Client: The target is an archaeal peptidylprolyl isomerase. What does its binding site look like, given these sequences?

Target: MNKLISAEASHILVASKGEAVTIRNHIINAKKPLKEFEKRARKHSTCPSARRGGDLGKFGKGQMAAGFEIAVKKMEVGTVSEPVKTRYGHHLIWLHSRID

Starting minibinder: SKLEELKSQIAEKKAKLPILMKIINILKKIIGKLKEKYGGDEKHPATKLIKALEDIIIYLEERAFFLKIRIYEEAEELRKEIEAQQ

Modelled complex:
């Protein structure tokens, strides 16, 4: 379970941790959490993928931030992560699938 | 060695970034020309091509964003590894 071959995920990048926590709470309490995640990504994310609901597509080991990869290895498929910090802010990750 | 592995990884990623940015810029030029020639005609087949190219650019720009983060993180790891061998 600690070995990552590939994953498919979406993300939301925001500047502050407080904003990330607030957005995450909306997602986990929503009737359709993935739809809420995608809506919030389009509204709040500062990354180009915001236009696609945060969709990152498929990626392998070493292609994302280190904290991103650590979170993906631990997550249950179909859930949203706790905020993950990078030098650009705080990420929320939705894990669609993982091959390990 | 750990130092040589980190240096090699950083060099590889640094070499990839300008190539990726060049591809992105070429695609943006193609989109610009298509929009200039066919812009405003929503029924023209070029409209679907423009959307597909825009989607590809979004994907590539996101990859470039994460590649920059990885380069930064690996450079920090290299600095720490050098200090550890003092």
């Amino acid at each position: 379970m600690n070995k990552l071959i590939s994953a498919e995920a979406s993300h939301i990048l925001v500047a502050s941790k407080g904003e990330a926590v607030t957005i995450r709470n909306h997602i986990i309490n929503a009737k359709k959490p993935l739809k809420e995640f995608e809506k919030r990504a389009r509204k709040h994310s500062t990354c180009p993928s915001a236009r696609r609901g945060g969709d990152l597509g498929k990626f392998g080991k070493g292609q994302m931030a280190a904290g991103f990869e650590i979170a993906v290895k631990k997550m249950e498929v179909g859930t949203v992560s706790e905020p993950v910090k990078t030098r650009y802010g705080h990420h929320l990750i939705w894990l669609h699938s993982r091959i390990d | 060695s750990k130092l040589e592995e980190l240096k090699s990884q950083i060099a590889e990623k640094k070499a990839k970034l300008p190539i990726l940015m060049k591809i992105i810029n070429i695609l943006k030029k193609i989109i610009g020309k298509l929009k200039e020639k066919y812009g405003g005609d929503e029924k023209h087949p070029a409209t679907k091509l423009i959307k597909a190219l825009e989607d590809i650019i979004i994907y590539l720009e996101e990859r470039a964003f994460f590649l920059k983060i990885r380069i930064y993180e690996e450079a920090e790891e290299l600095r720490k590894e050098i200090e550890a061998q003092q």

Consultant: The site has a largely hydrophobic centre formed by target H11, L13, L56, M64, F68 and H91. Target C47 to R52 lie to one side, and A65, T86 and Y88 to the other. The binder lays its second helix across them. All structures and outcomes here are computed, so experiments might show something different.

Client: What happens with K to R at position 68? That binder lysine, in the second helix, has no stable target contact.

Consultant: The variant ranks lower, so the start remains the working design. The arginine keeps the charge and also makes no lasting contact, leaving the drop unexplained.

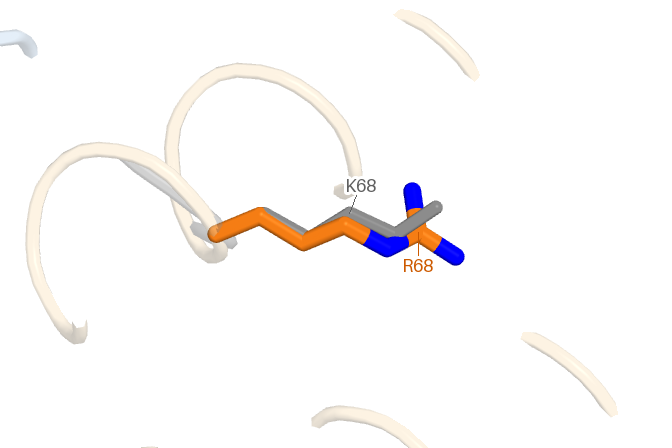
K to R at position 68, with the old side chain gray and the new orange; target residues, blue when drawn, are out of range. Dashes in these pictures mark polar contacts in a single prediction; only those that persist from model to model count as bonds in the text.

Client: Suppose that edit comes with E to T at position 62. Binder E62 hydrogen-bonds to target H11 and S49 and rests against C47 and L56.

Consultant: This pair comes out ahead in the prediction, and both edits enter the working design. Binder T62 keeps a hydrogen bond to the target's S49 backbone, and R68 grazes target Y88. Binder E61 gains a salt bridge to target R51, while binder R63 loses its backbone hydrogen bonds. Since R68 alone ranks lower, threonine appears responsible, perhaps because a small, neutral residue suits the edge of a hydrophobic pocket better than a carboxylate.

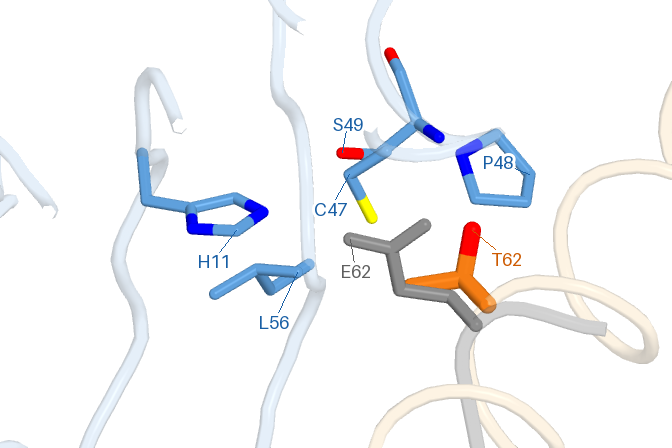
E to T at position 62, beside target H11, C47, S49 and L56.

Client: And F to M at position 65? The ring lies against target L13, C47, P48 and Y88.

Consultant: That is predicted to strengthen binding and is carried forward. Methionine still meets target L13, C47 and Y88. Binder T62 gains contact with target C47, and binder I69 with target T86, though the E61 salt bridge goes. A flexible side chain may let the helix settle more snugly.

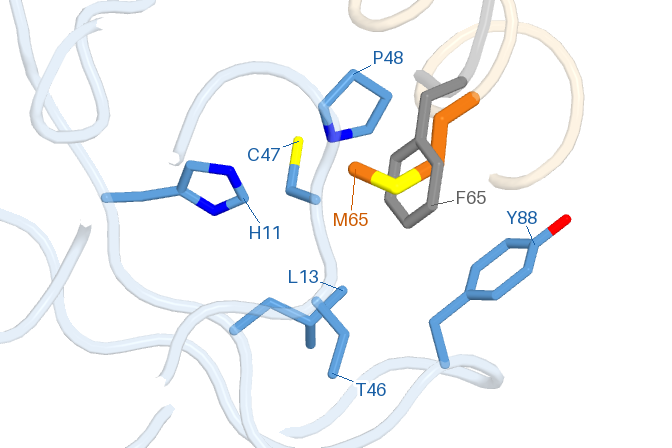
F to M at position 65, among target L13, C47, P48 and Y88.

Client: What about I to D at position 69 with E to L at position 73? The isoleucine touches target A65, T86 and Y88; the glutamate touches target A65 and hydrogen-bonds to the A66 backbone.

Consultant: The variant ranks far lower and is dropped. It has no reliable placement on the target. Burying a charge and removing a hydrogen-bond acceptor could both hurt, but their effects cannot be separated.

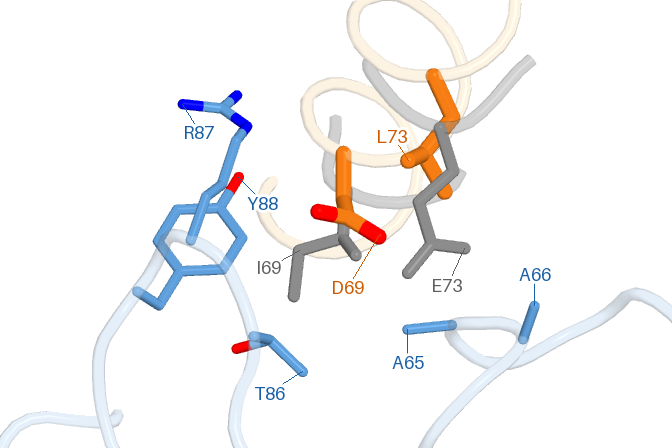
I to D at position 69 and E to L at position 73, near target A65, A66, T86 and Y88.

Client: How does I to Q at position 23 fare? This first-helix residue makes no persistent target contact.

Consultant: It ranks about the same and is not kept. Glutamine likewise stays out of the interface.

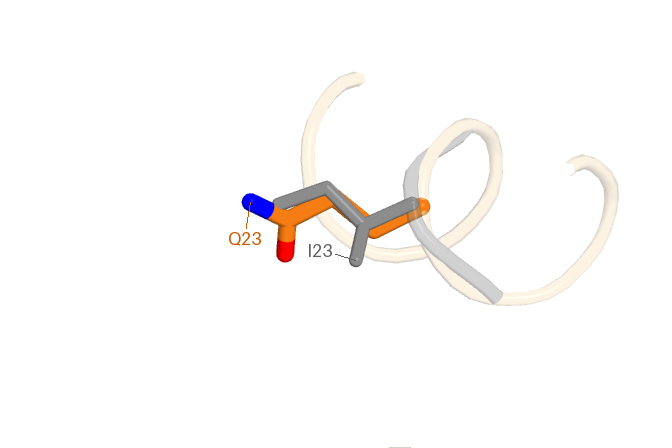
I to Q at binder position 23.

Client: Consider K to Y at position 13, Y to F at position 59, L to T at position 67 and E to L at position 74. Only binder Y59 reaches the target, brushing its L56.

Consultant: This is a better predicted binder, and all four edits join the working design. From the first helix, Y13 hydrogen-bonds to the backbone of target G62, which binder R70 releases. Binder R63 gains contact with target M64. The new F59 still brushes target L56, while binder T67 and L74 stay clear. The tyrosine's added reach may explain the gain, but no variant isolates it.

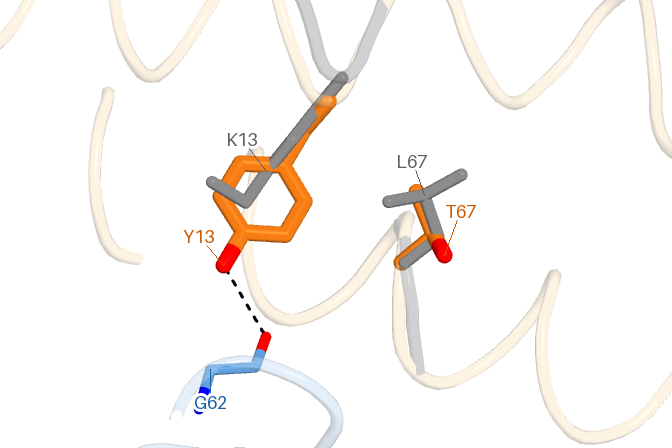
K to Y at position 13 and L to T at position 67, with target G62.

Client: What of R to Q at position 63 and R to V at position 70? Binder R63 currently hydrogen-bonds to the target's K58 backbone and touches M64; binder R70 lies along target M64 and A65.

Consultant: The variant is expected to be a much weaker binder, so both arginines stay. The glutamine only skims target Q63, and the valine retains just target M64. The shorter side chains probably cannot cover this rim of the site.

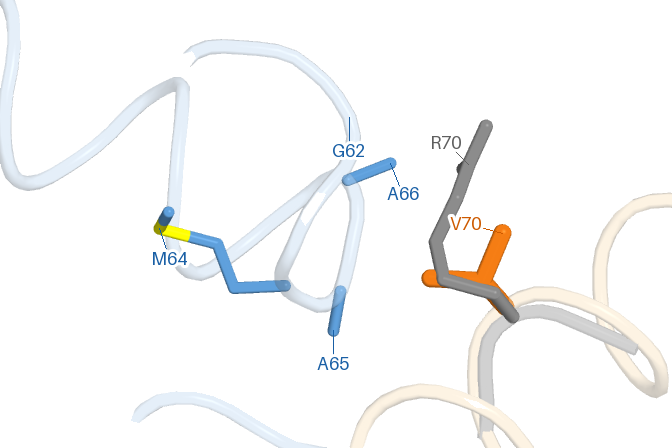
R to V at position 70, near target G62, M64 and A65.

Client: Take S to A at position 8, F to Y at position 59, T to E at position 62 and M to F at position 65. The serine is off the interface, and the phenylalanine grazes target L56. The threonine engages target C47 and S49, and the methionine target L13, C47 and Y88.

Consultant: It comes out far behind in the prediction and is discarded. No dependable binding arrangement emerges. Undoing the earlier gains at 62 and 65 is a plausible cause, though the other edits may contribute.

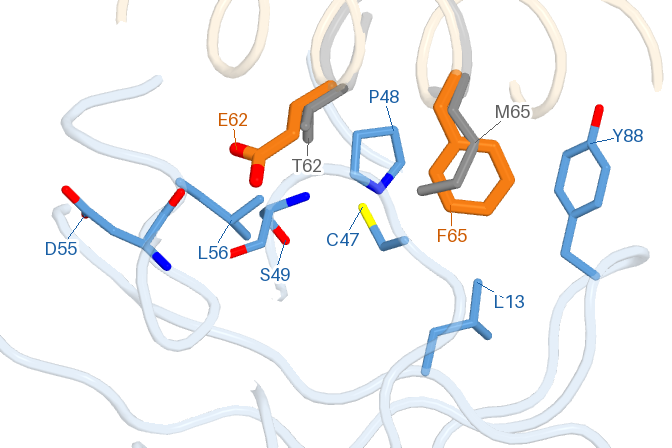
M to F at position 65 and T to E at position 62, overlaid on the earlier pose near target L13, C47, S49 and Y88.

Client: And K to E at position 16, a first-helix lysine with no regular target partner?

Consultant: That makes a poorer predicted binder, so lysine remains. Glutamate finds no partner either, and binder R63 loses its contact with target M64. The charge reversal may act indirectly, perhaps by shifting that arginine.

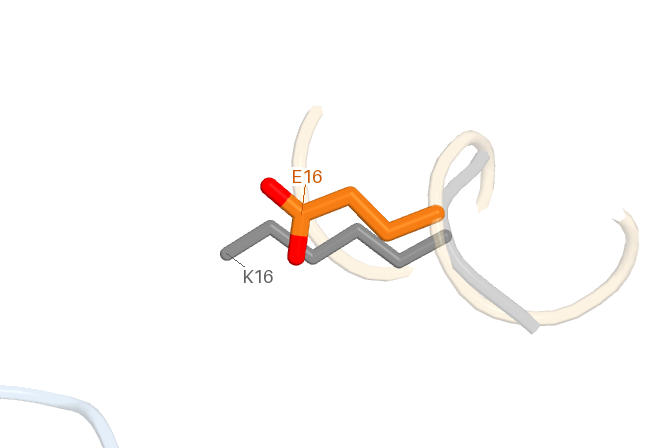
K to E at binder position 16.

Client: What does L to K at position 20 do? This leucine is also in the first helix, without lasting target contact.

Consultant: Predicted binding is essentially unchanged, and the working design keeps leucine. The lysine does not engage the target either.

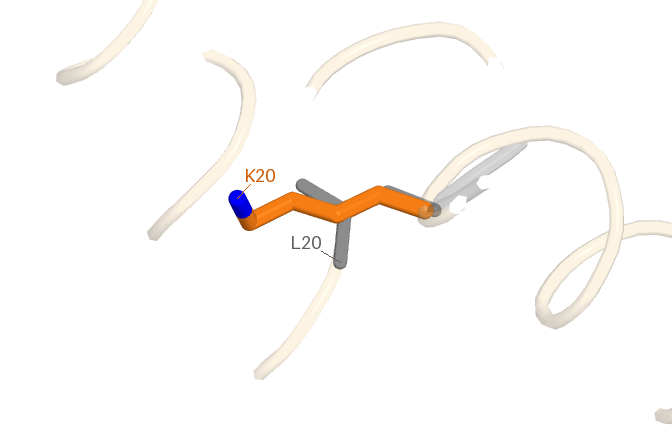
L to K at binder position 20.

Client: How about D to S at position 55, R to E at position 63, F to Y at position 66 and I to G at position 69? The aspartate forms a salt bridge with target R52, and the phenylalanine sits among target H11, L56, M64, F68 and H91. The arginine meets target K58 and M64, and the isoleucine target A65, T86 and Y88.

Consultant: Together they are predicted to weaken binding greatly, and none is kept. The binder's placement is uncertain. Likely costs include losing the salt bridge, pushing a hydroxyl into a hydrophobic pocket and loosening the helix with glycine.

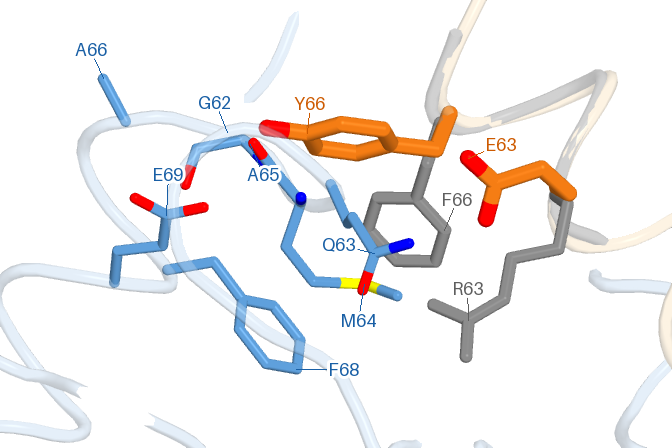
F to Y at position 66 and R to E at position 63, overlaid on the earlier pose near target Q63, M64 and F68.

Client: Suppose we combine D to T at position 55, R to N at position 63, F to Y at position 66 and E to S at position 73. The first three start with those same contacts, and the glutamate holds target A65 and A66.

Consultant: This ranks far lower and is set aside. The binder sits differently: its Y66 moves to target C47, P48 and S49, its N63 to target P48, and its S73 to target K58, while its T55 loses touch. Tyrosine may suit the pocket poorly, but the lost polar anchors could also drive the shift.

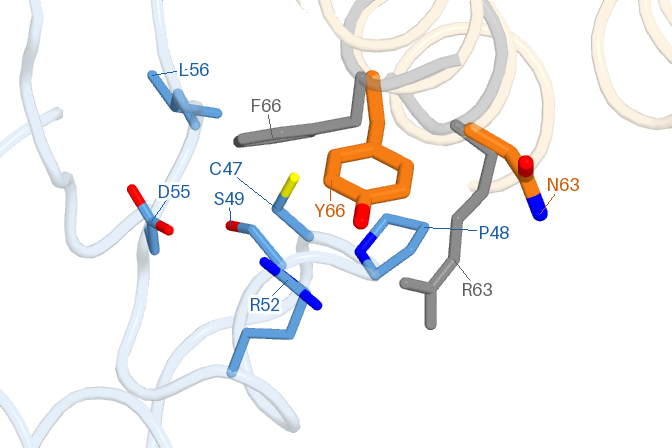
F to Y at position 66 and R to N at position 63, with the old binder overlaid on the variant's pose near target C47, P48 and S49.

Client: What about D to M at position 55, E to Y at position 61, I to V at position 69 and E to M at position 73? In order, the old residues contact target R52; P48; A65, T86 and Y88; and A65 and A66.

Consultant: The result is a much poorer predicted binder, so the working design stands. There is no trustworthy pose to inspect. Replacing the acidic residues presumably sacrifices polar interactions, and valine offers less packing surface.

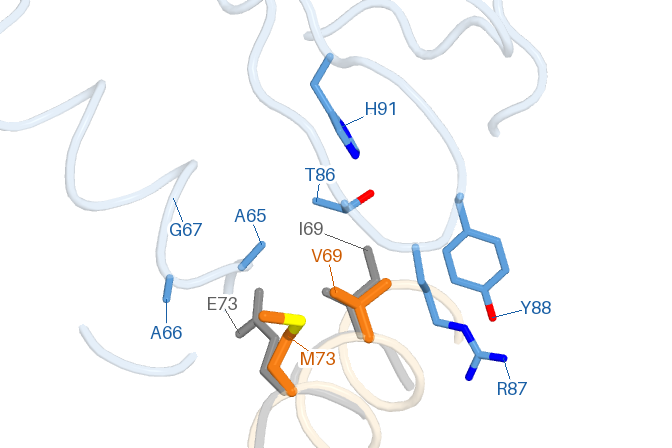
I to V at position 69 and E to M at position 73, overlaid on the earlier pose near target A65, A66, T86 and Y88.

Client: And F to K at position 59, F to M at position 66, R to L at position 68 and E to I at position 73? Binder F59 and R68 brush target L56 and Y88 respectively, binder F66 fills the pocket, and the glutamate bonds to target A66.

Consultant: The variant falls far behind in the prediction and is not adopted. It finds no convincing fit. Methionine may fill this pocket less fully than a ring, although any of the edits could contribute.

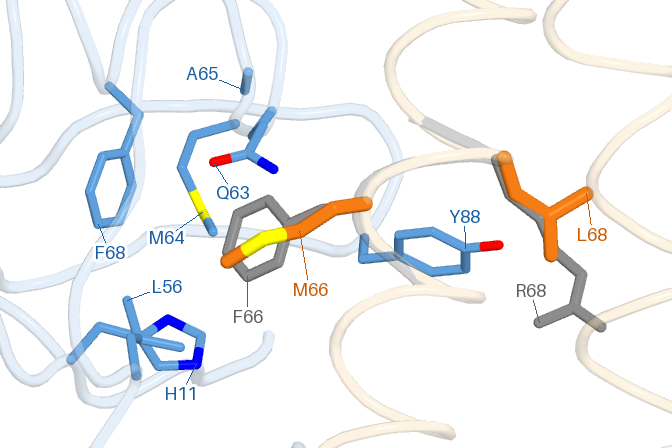
F to M at position 66 and R to L at position 68, overlaid on the earlier pose near target H11, L56, F68 and Y88.

Client: How does E to I at position 12 compare? That first-helix glutamate has no consistent target contact.

Consultant: It ranks roughly level and is not carried forward. Isoleucine adds no contact.

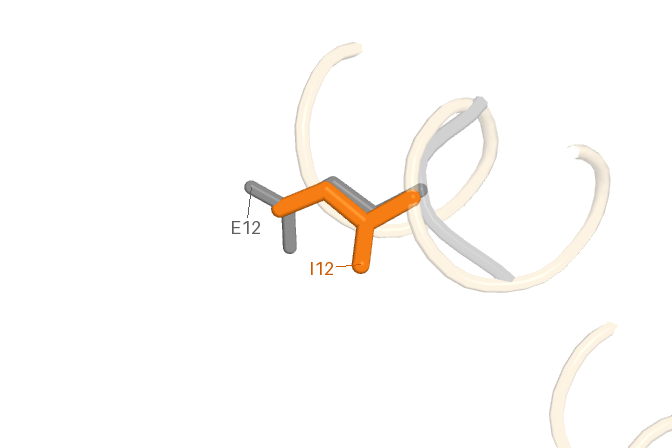
E to I at binder position 12.

Client: Consider F to L at position 66, R to F at position 70, Y to P at position 72 and E to K at position 73. The old residues meet, respectively, the target's central pocket, its M64 and A65, its R87, and its A65 and A66.

Consultant: This is expected to be a far weaker binder, and the edits are dropped. Its position on the target is unresolved. Proline probably disrupts the helix, and lysine cannot accept the glutamate's hydrogen bond, but no single cause is established.

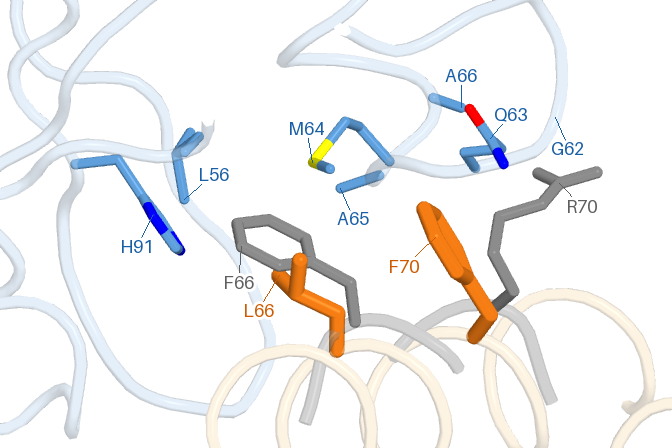
F to L at position 66 and R to F at position 70, overlaid on the earlier pose near target L56, M64, A65 and H91.

Client: Which design ranks highest overall?

Consultant: The working design with Y13, F59, T62, M65, T67, R68 and L74, which ranks far above the start and has a confidently predicted interface: SKLEELKSQIAEYKAKLPILMKIINILKKIIGKLKEKYGGDEKHPATKLIKALEDIIIFLETRAMFTRIRIYELAEELRKEIEAQQ

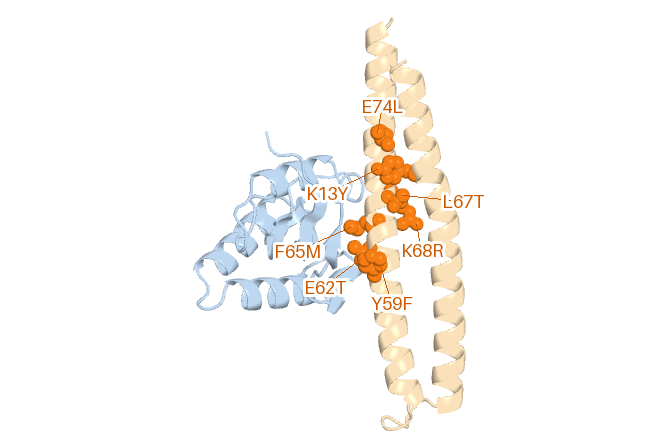
The final complex, with the target pale blue, the binder pale orange and side chains that differ from the start as orange spheres.

Client: So what does this target want from a binder?

Consultant: The predictions favor a helix with a hydrophobic middle: binder F66 in the central pocket, I69 against target T86 and Y88, flexible M65 by target L13, and small, neutral T62 at the target's S49 backbone. Positions 62 and 65 have the clearest evidence, since the other core positions change only in groups.

Around that core they favor polar anchors: acidic D55 for target R52, acidic E73 for the target's A66 backbone, long arginines at binder 63 and 70, and possibly Y13 reaching target G62. They disfavor glutamate at binder 16 or 62, and combinations that replace F66, shrink or charge I69, strip the anchors, or put glycine or proline in the binding helix.